# Minibinder design against a DUF3783 domain-containing protein

The target was a DUF3783 domain-containing protein from Spirochaetales.

Target sequence: MNNPVIVMHGFTHEQMISIMRAAKAAAKEAGVDPLSIAFSSSTPTNMEWKLKDLIAEVREEHEYMKKNPPNGGRVV

Starting binder: MSVEEKAKELAKEIKNHQEFIEEYEEEIDKSLYPRVAAEKLEKVTGDKEAIIELLKEAIKGLEELLEATGMIRVRDLLERAKKLLKEVEEEASQ

Predicted complex (target, then binder):
Amino acid sequence: MNNPVIVMHGFTHEQMISIMRAAKAAAKEAGVDPLSIAFSSSTPTNMEWKLKDLIAEVREEHEYMKKNPPNGGRVV
Amino acid sequence: MSVEEKAKELAKEIKNHQEFIEEYEEEIDKSLYPRVAAEKLEKVTGDKEAIIELLKEAIKGLEELLEATGMIRVRDLLERAKKLLKEVEEEASQ
């Protein structure tokens, strides 16, 4: 589990979305799978964590979503 | 902050986080999660019964999103929405 992690702090919501798009485009150019990148933003809670613990949590969330991809929750 | 202002702030955070998830995962049906309820809640004014109904809709959508994503941020938003619903219901009963 060596997937890259990007944690963002101090951006507005719209800036963060733009950065995620730019990071995925740059990763593709660099030979990194854009879908492998685990993104997160800082929260009051995770600001208190050691960096190791924050990285592990963000990776766990990313792995969960890959194994259980959102399907929109549609009731059909 | 008033419950109305708290509801609008929470709605903005729900909407923003759903957009963050959508940027992360490209195949999300935007109409089925809490986004629609949050958009309506962001615009609601002065009507506690409308706030209650929209919060209930948002909570249902957040529960579905939590099941789909497992994200701690979604769990936190869900807990805040439930707490706010209780506050608004208590104020409406006065």

All structures and binding outcomes below were computed, not measured in experiments.

## Helices 1 to 4 and their loops

Round 1 made Y33H+E64H+T69W+R73Q in the starting binder, the first template, which had no reliable placement on the target and thus no contacts to assign. The variant's predicted affinity was lower than the template's. It had no settled position either, so contacts could not explain the drop.

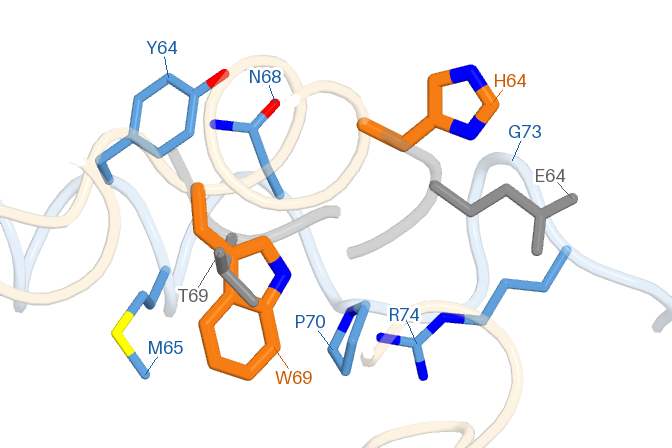
T69W and E64H near target Y64, M65 and P70, with old side chains gray, new ones orange and target residues blue. Here and below, any dashes link polar atoms that lie close in one sampled model; a bond that most other predictions lack is treated as absent in the text.

Round 2 tried Y24G+Y33F+R73Y on the same unplaced template. According to the prediction, the variant bound better, and it became the template. The binder now had a defined position: Y73 rested on target T43, G24 grazed target M20, I37, F39 and H62, and F33 made no lasting contact. Removing the ring at position 24 may have let helix 1 settle, though no change was tested alone.

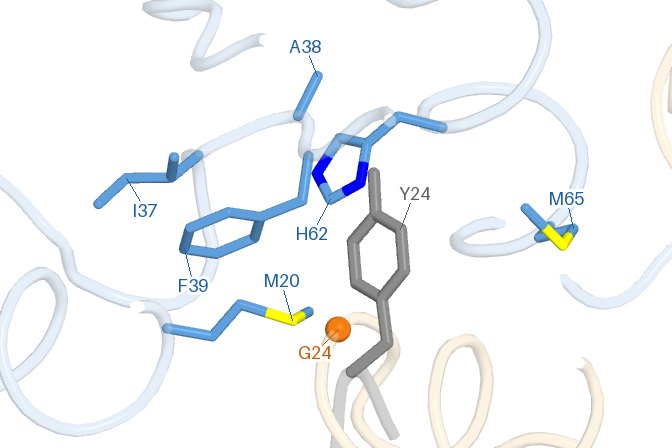
Y24G beside target M20, I37, F39 and H62.

Round 3 was F20V+E27N+M71L. Binder F20 had packed against target M8, M20, F39 and S40, and M71 against target E61 and M65, while E27 had no steady partner. With these changes, affinity was expected to fall. The variant could not be placed reliably, perhaps because the shorter side chains underfilled both sites.

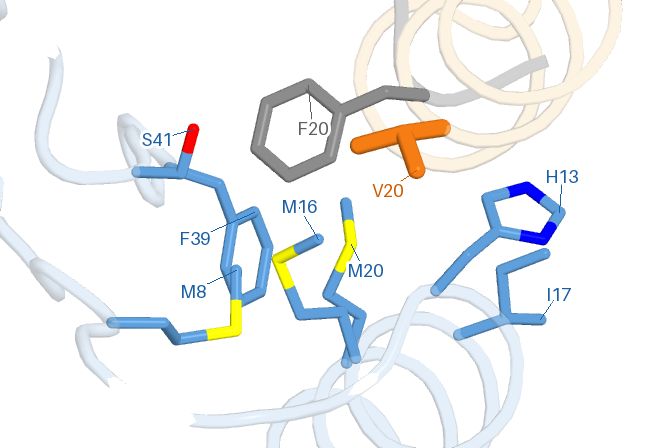
F20V among target M8, M20, F39 and S41.

Round 4, N16P+E19L, altered two neighbours of target H13: binder N16 had leaned on it and E19 had hydrogen-bonded to it. The pair seemed to diminish predicted affinity sharply, and no dependable pose remained. Leucine cannot make that hydrogen bond, and proline may have distorted helix 1.

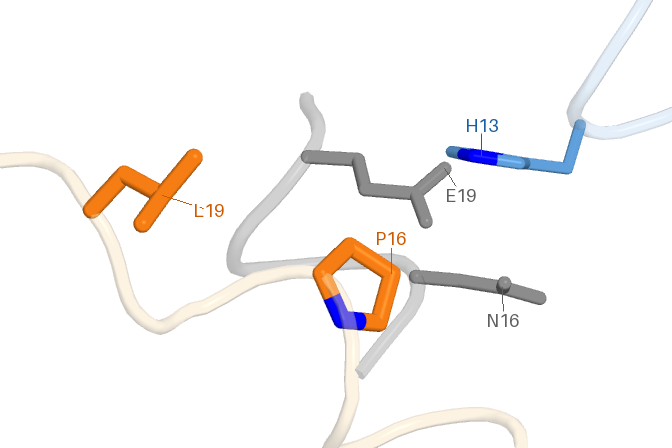
E19L and N16P by target H13, with the variant laid onto the template's pose.

Round 5 combined E25Q+E27R+E67W+I72S. Binder E25 had hydrogen-bonded to target H62 and touched M65, E27 had been free, and E67 had brushed target Y64. I72 had packed against target T45 and W49, its backbone bonded to target E61. Computed affinity was lower than the template's, and the placement became uncertain. A polar serine facing target W49 was one plausible cause.

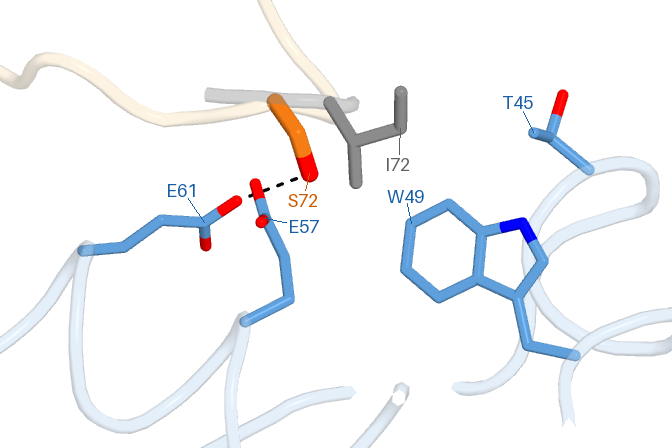
I72S near target T45, W49, E57 and E61.

Round 6 introduced I28F+F33E+E57Q+G70R. In the binder's loops, I28 had lain on target M65 and G70 had skimmed target E57 and E61; the other two had no stable contacts. The model had this variant binding better, and all four changes were kept. F28 met target P70 and R70 lay along target Y64, while binder F20 and D29 gained target S41 and N71, respectively. The larger loop side chains probably covered more surface.

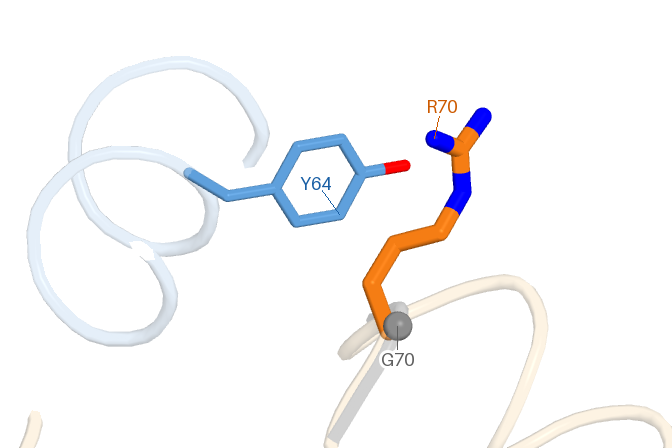
G70R beside target Y64.

## Helix 1 and the loop after it

Round 7 made the single change F20S, at the ring seated among target M8, M20, F39, S40 and S41. With serine there, predicted affinity fell steeply. The binder lost its defined position, suggesting that this largely hydrophobic patch needed a big nonpolar side chain.

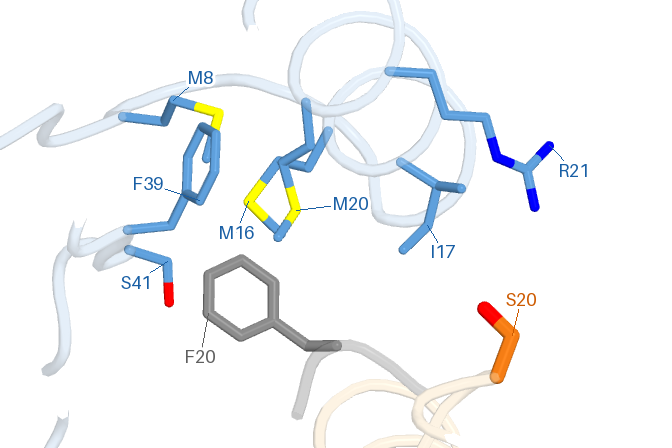
F20S near target M8, M20 and F39, with the variant laid onto the template's pose.

Round 8 tested E25H+D29Y. Binder E25 had hydrogen-bonded to target H62 and touched M65, and D29 had rested on target N71. The changes seemed to leave modelled affinity about intact and were not kept. H25 packed against target H62 and M65 without the hydrogen bond, Y29 grazed target P70 and N71, and binder A68 lost target P70. The histidine's packing may have offset the losses.

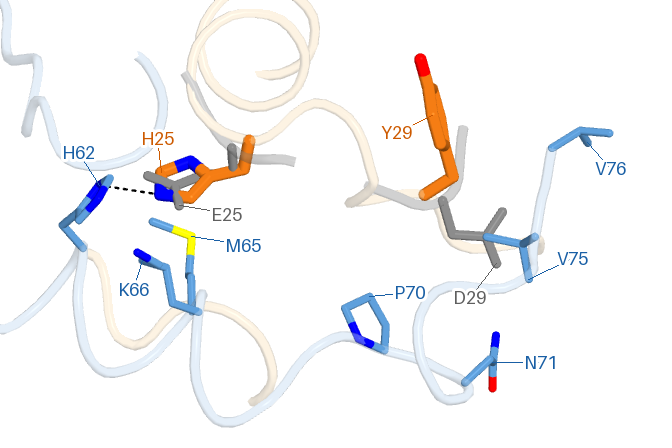
D29Y and E25H near target H62, M65, P70 and N71.

Round 9, E25F+F28M+R70L, replaced the binder's partners for target H62 and M65, for P70, and for Y64, respectively. Predicted affinity was lower than the template's. The new residues reached the same partners and binder I72 gained target T45, but the hydrogen bond to target H62 went, as did F20's contact with target S41. Round 8 had tolerated losing that bond, so the contacts gave no clear explanation.

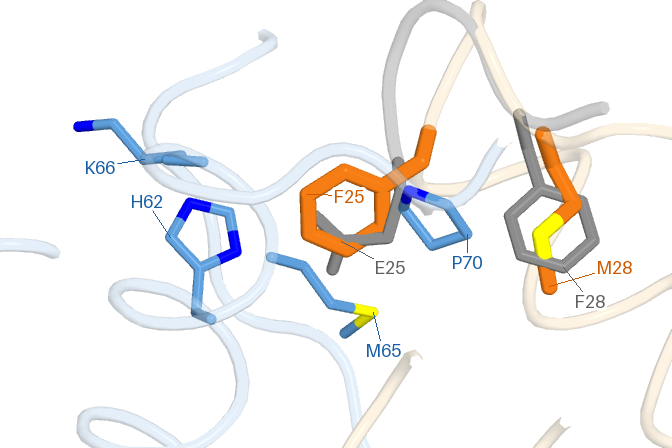
E25F and F28M near target H62, M65 and P70.

## Polar contacts around the interface

Round 10 made E25Q+L32K+A68S+D76L. Binder E25 and D76 had hydrogen-bonded to target H62 and T45, respectively, A68 had touched target P70, and L32 had no regular partner. According to the prediction, binding was far worse. Q25 and S68 preserved their contacts, but L76 left target T45 and F20 left target S41. The missing hydrogen bond from helix 4 was a likely contributor.

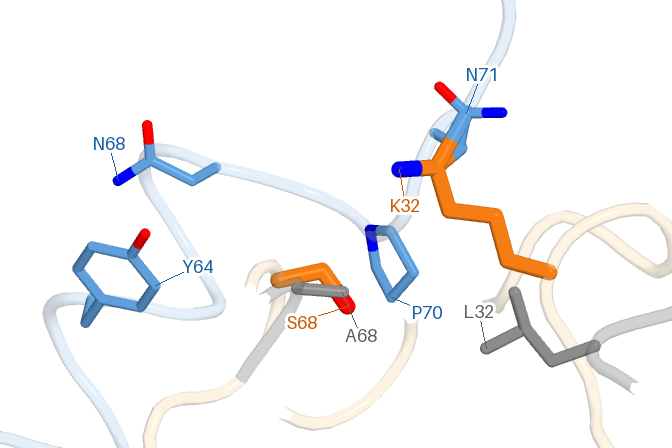
A68S and L32K near target Y64, N68, P70 and N71.

Round 11 was E23R+E26M. Binder E23 had lain across target I17, M20 and R21, with salt bridges to target R21 and K24 and a backbone hydrogen bond to the latter. E26 had packed against target L35. Carrying both changes, the binder was expected to lose much of its affinity. No reliable pose emerged, plausibly because arginine put a positive charge against a positive patch.

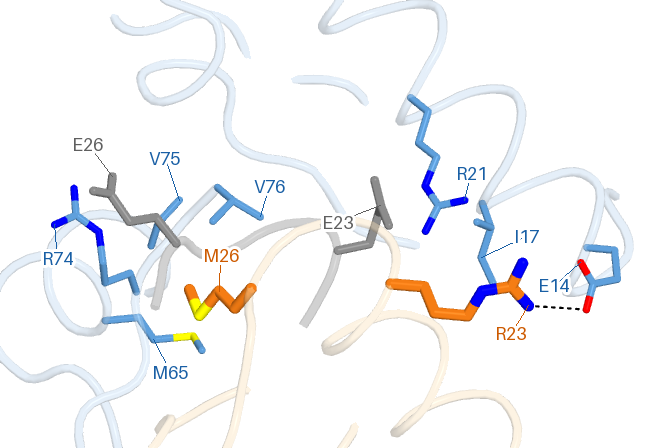
E23R and E26M with target E14, I17, R21 and R74.

Round 12 tried D29Q+E64G+I72V. Binder D29 had touched target N71, E64 had no steady contact, and I72 had sat against target W49 and E57 with its backbone bonded to target E61. The set seemed to enhance predicted affinity and entered the template. V72 kept the isoleucine's contacts, Q29 only brushed target P70 and N71, and F20 lost target S41. These contacts did not account for the gain.

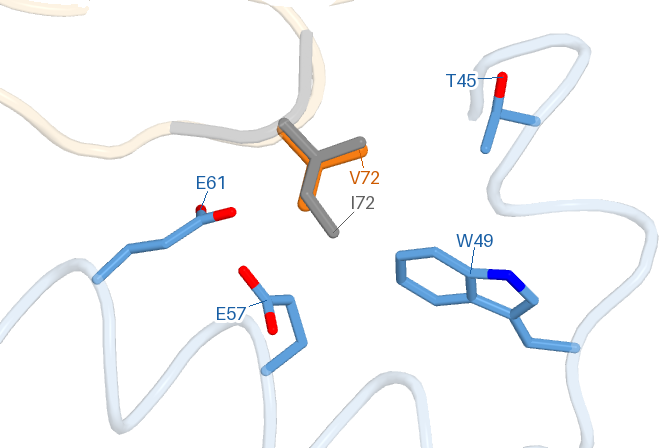
I72V near target W49, E57 and E61.

Round 13 made E23D+E26K. Binder E23 had salt-bridged target R21 and K24, and in this template E26 had also paired with target K24 while touching L35. Computed affinity was far below the template's, with no trustworthy placement. Aspartate may have been too short to replace E23, and lysine may have repelled target K24.

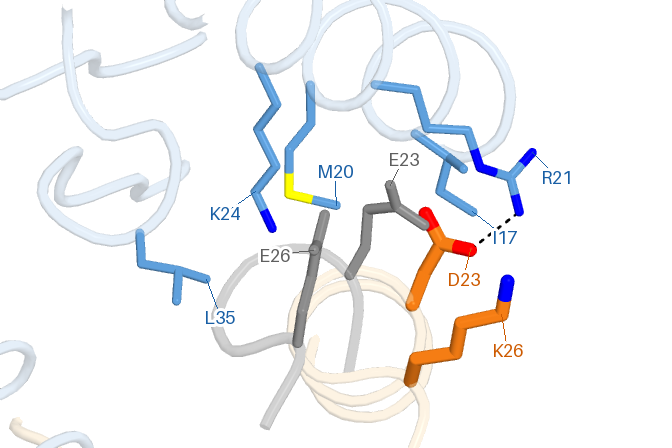
E23D and E26K near target R21, K24 and L35.

Round 14, E26D+E67K, changed that same partner of target K24 and L35, along with binder E67, which had made a backbone hydrogen bond to target Y64. The variant was predicted to bind about as well as the template, which stayed in place. Both residues retained their contacts, and F20 regained target S41. Either acid apparently served at position 26, and a backbone bond need not depend on the side chain.

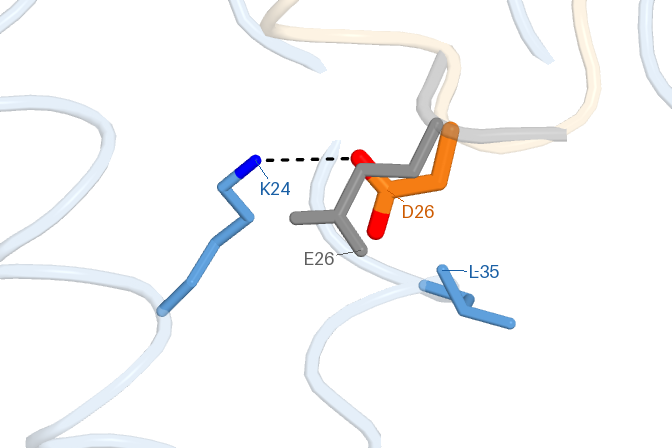
E26D beside target K24 and L35.

## The surfaces around target F39 and M65

Round 15 combined N16Q+F20Y+V72I. Binder N16 had touched target H13, F20 had sat among target M8, M20, F39 and S40, and V72 had contacted target W49, E57 and E61. With these changes, expected affinity dropped sharply, and the position became uncertain. Isoleucine at 72 had docked in earlier templates, so suspicion fell more on a buried tyrosine hydroxyl or the longer glutamine.

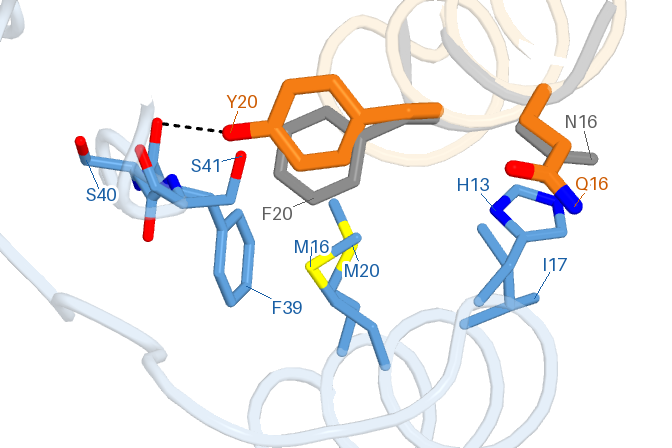
F20Y and N16Q near target H13, M20, F39 and S40.

Round 16 tested G24F+A68L+R70L. Binder G24 had lightly touched target M20, I37 and F39, while A68 had rested on target P70 and R70 on target Y64. The changes seemed to diminish computed affinity greatly, leaving no settled pose. A rigid ring at 24 may have crowded the interface, as suspected for the original tyrosine, though the other changes could have contributed.

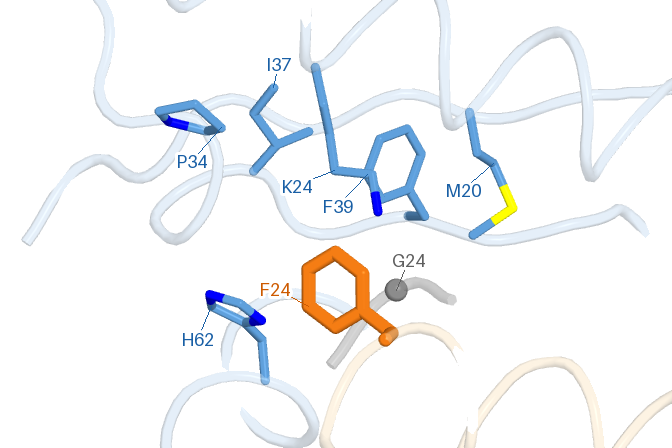
G24F near target M20, I37 and F39, with the variant laid onto the template's pose.

Round 17 was E67Q+M71F+D76V. Binder E67 had made the backbone bond to target Y64, M71 had lain against target E61 and M65, and D76 had hydrogen-bonded to target T45. Predicted affinity was far lower than the template's, and the variant could not be placed with confidence. Phenylalanine may have fitted poorly where flexible methionine had sat, and valine could not replace the aspartate's hydrogen bond.

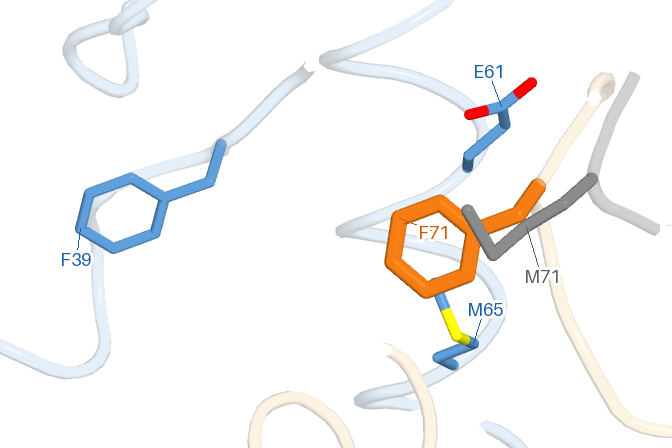
M71F near target F39, E61 and M65, with the variant laid onto the template's pose.

Round 18 made G24K+K30V. Binder G24 had skimmed target M20, I37 and F39, and K30 had just reached target N71. According to the prediction, the variant bound better, and it became the template. The binder's new K24 packed against target F39, F20 recovered target S41, and V30 had no steady partner. Lysine's slim, flexible chain may have filled space that did not suit a ring.

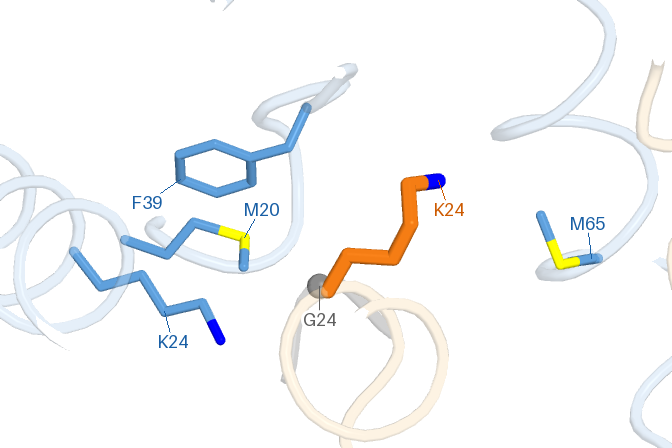
G24K near target M20, K24, F39 and M65.

## Helix 2 and the target's C-terminus

Round 19 tested P34F alone, at a helix 2 proline with no lasting target contact. With phenylalanine there, predicted affinity rose, and the change was kept. F34 only grazed target V76, which explained little; removing proline may also have steadied the helix.

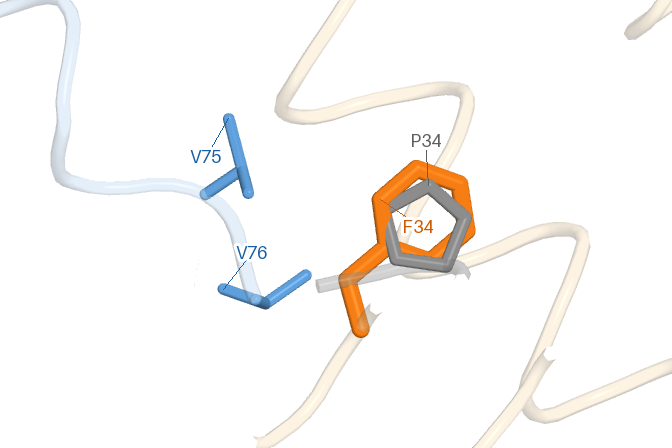
P34F beside target V75 and V76.

## The whole interface

The round 19 design was the best overall, with a confidently modelled interface and far better predicted binding than the start. Relative to the starting binder, it carried Y24K+I28F+D29Q+K30V+Y33E+P34F+E57Q+E64G+G70R+I72V+R73Y.

Final binder: MSVEEKAKELAKEIKNHQEFIEEKEEEFQVSLEFRVAAEKLEKVTGDKEAIIELLKQAIKGLEGLLEATRMVYVRDLLERAKKLLKEVEEEASQ

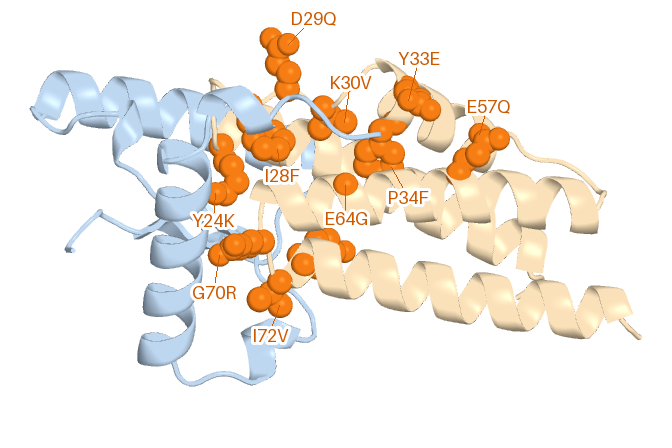
The final complex, with the target pale blue, the binder pale orange and side chains that differ from the start as orange spheres.

On helix 1, the predictions favored phenylalanine at binder position 20, against target M8, M20, S40 and S41. Serine there was very costly by itself, and valine and tyrosine appeared only in poorer variants. Most other preferences came from grouped changes and were less certain. They included glutamate at 23 facing target R21 and K24, either acid at 26, and N16 and E19 against target H13. At binder position 24, lysine or glycine suited the space by target F39.

Across the rest of the site, the favored designs had binder M71 on target E61 and M65, a branched nonpolar residue at 72 on target W49, Y73 on target T43, and D76 hydrogen-bonded to target T45. In the best design, binder E25 bonded to target H62, F28 and T69 covered target M65, and R70 lay on target Y64, while binder S31 and L65 met the target's C-terminal tail.

The predictions argued against shrinking binder F20, placing positive charge at 23 or 26, or putting an aromatic ring at 24. More tentatively, they disfavored proline at 16, replacing M71, serine at 72, and trading the hydrogen-bonding acids at 19 and 76 for nonpolar side chains.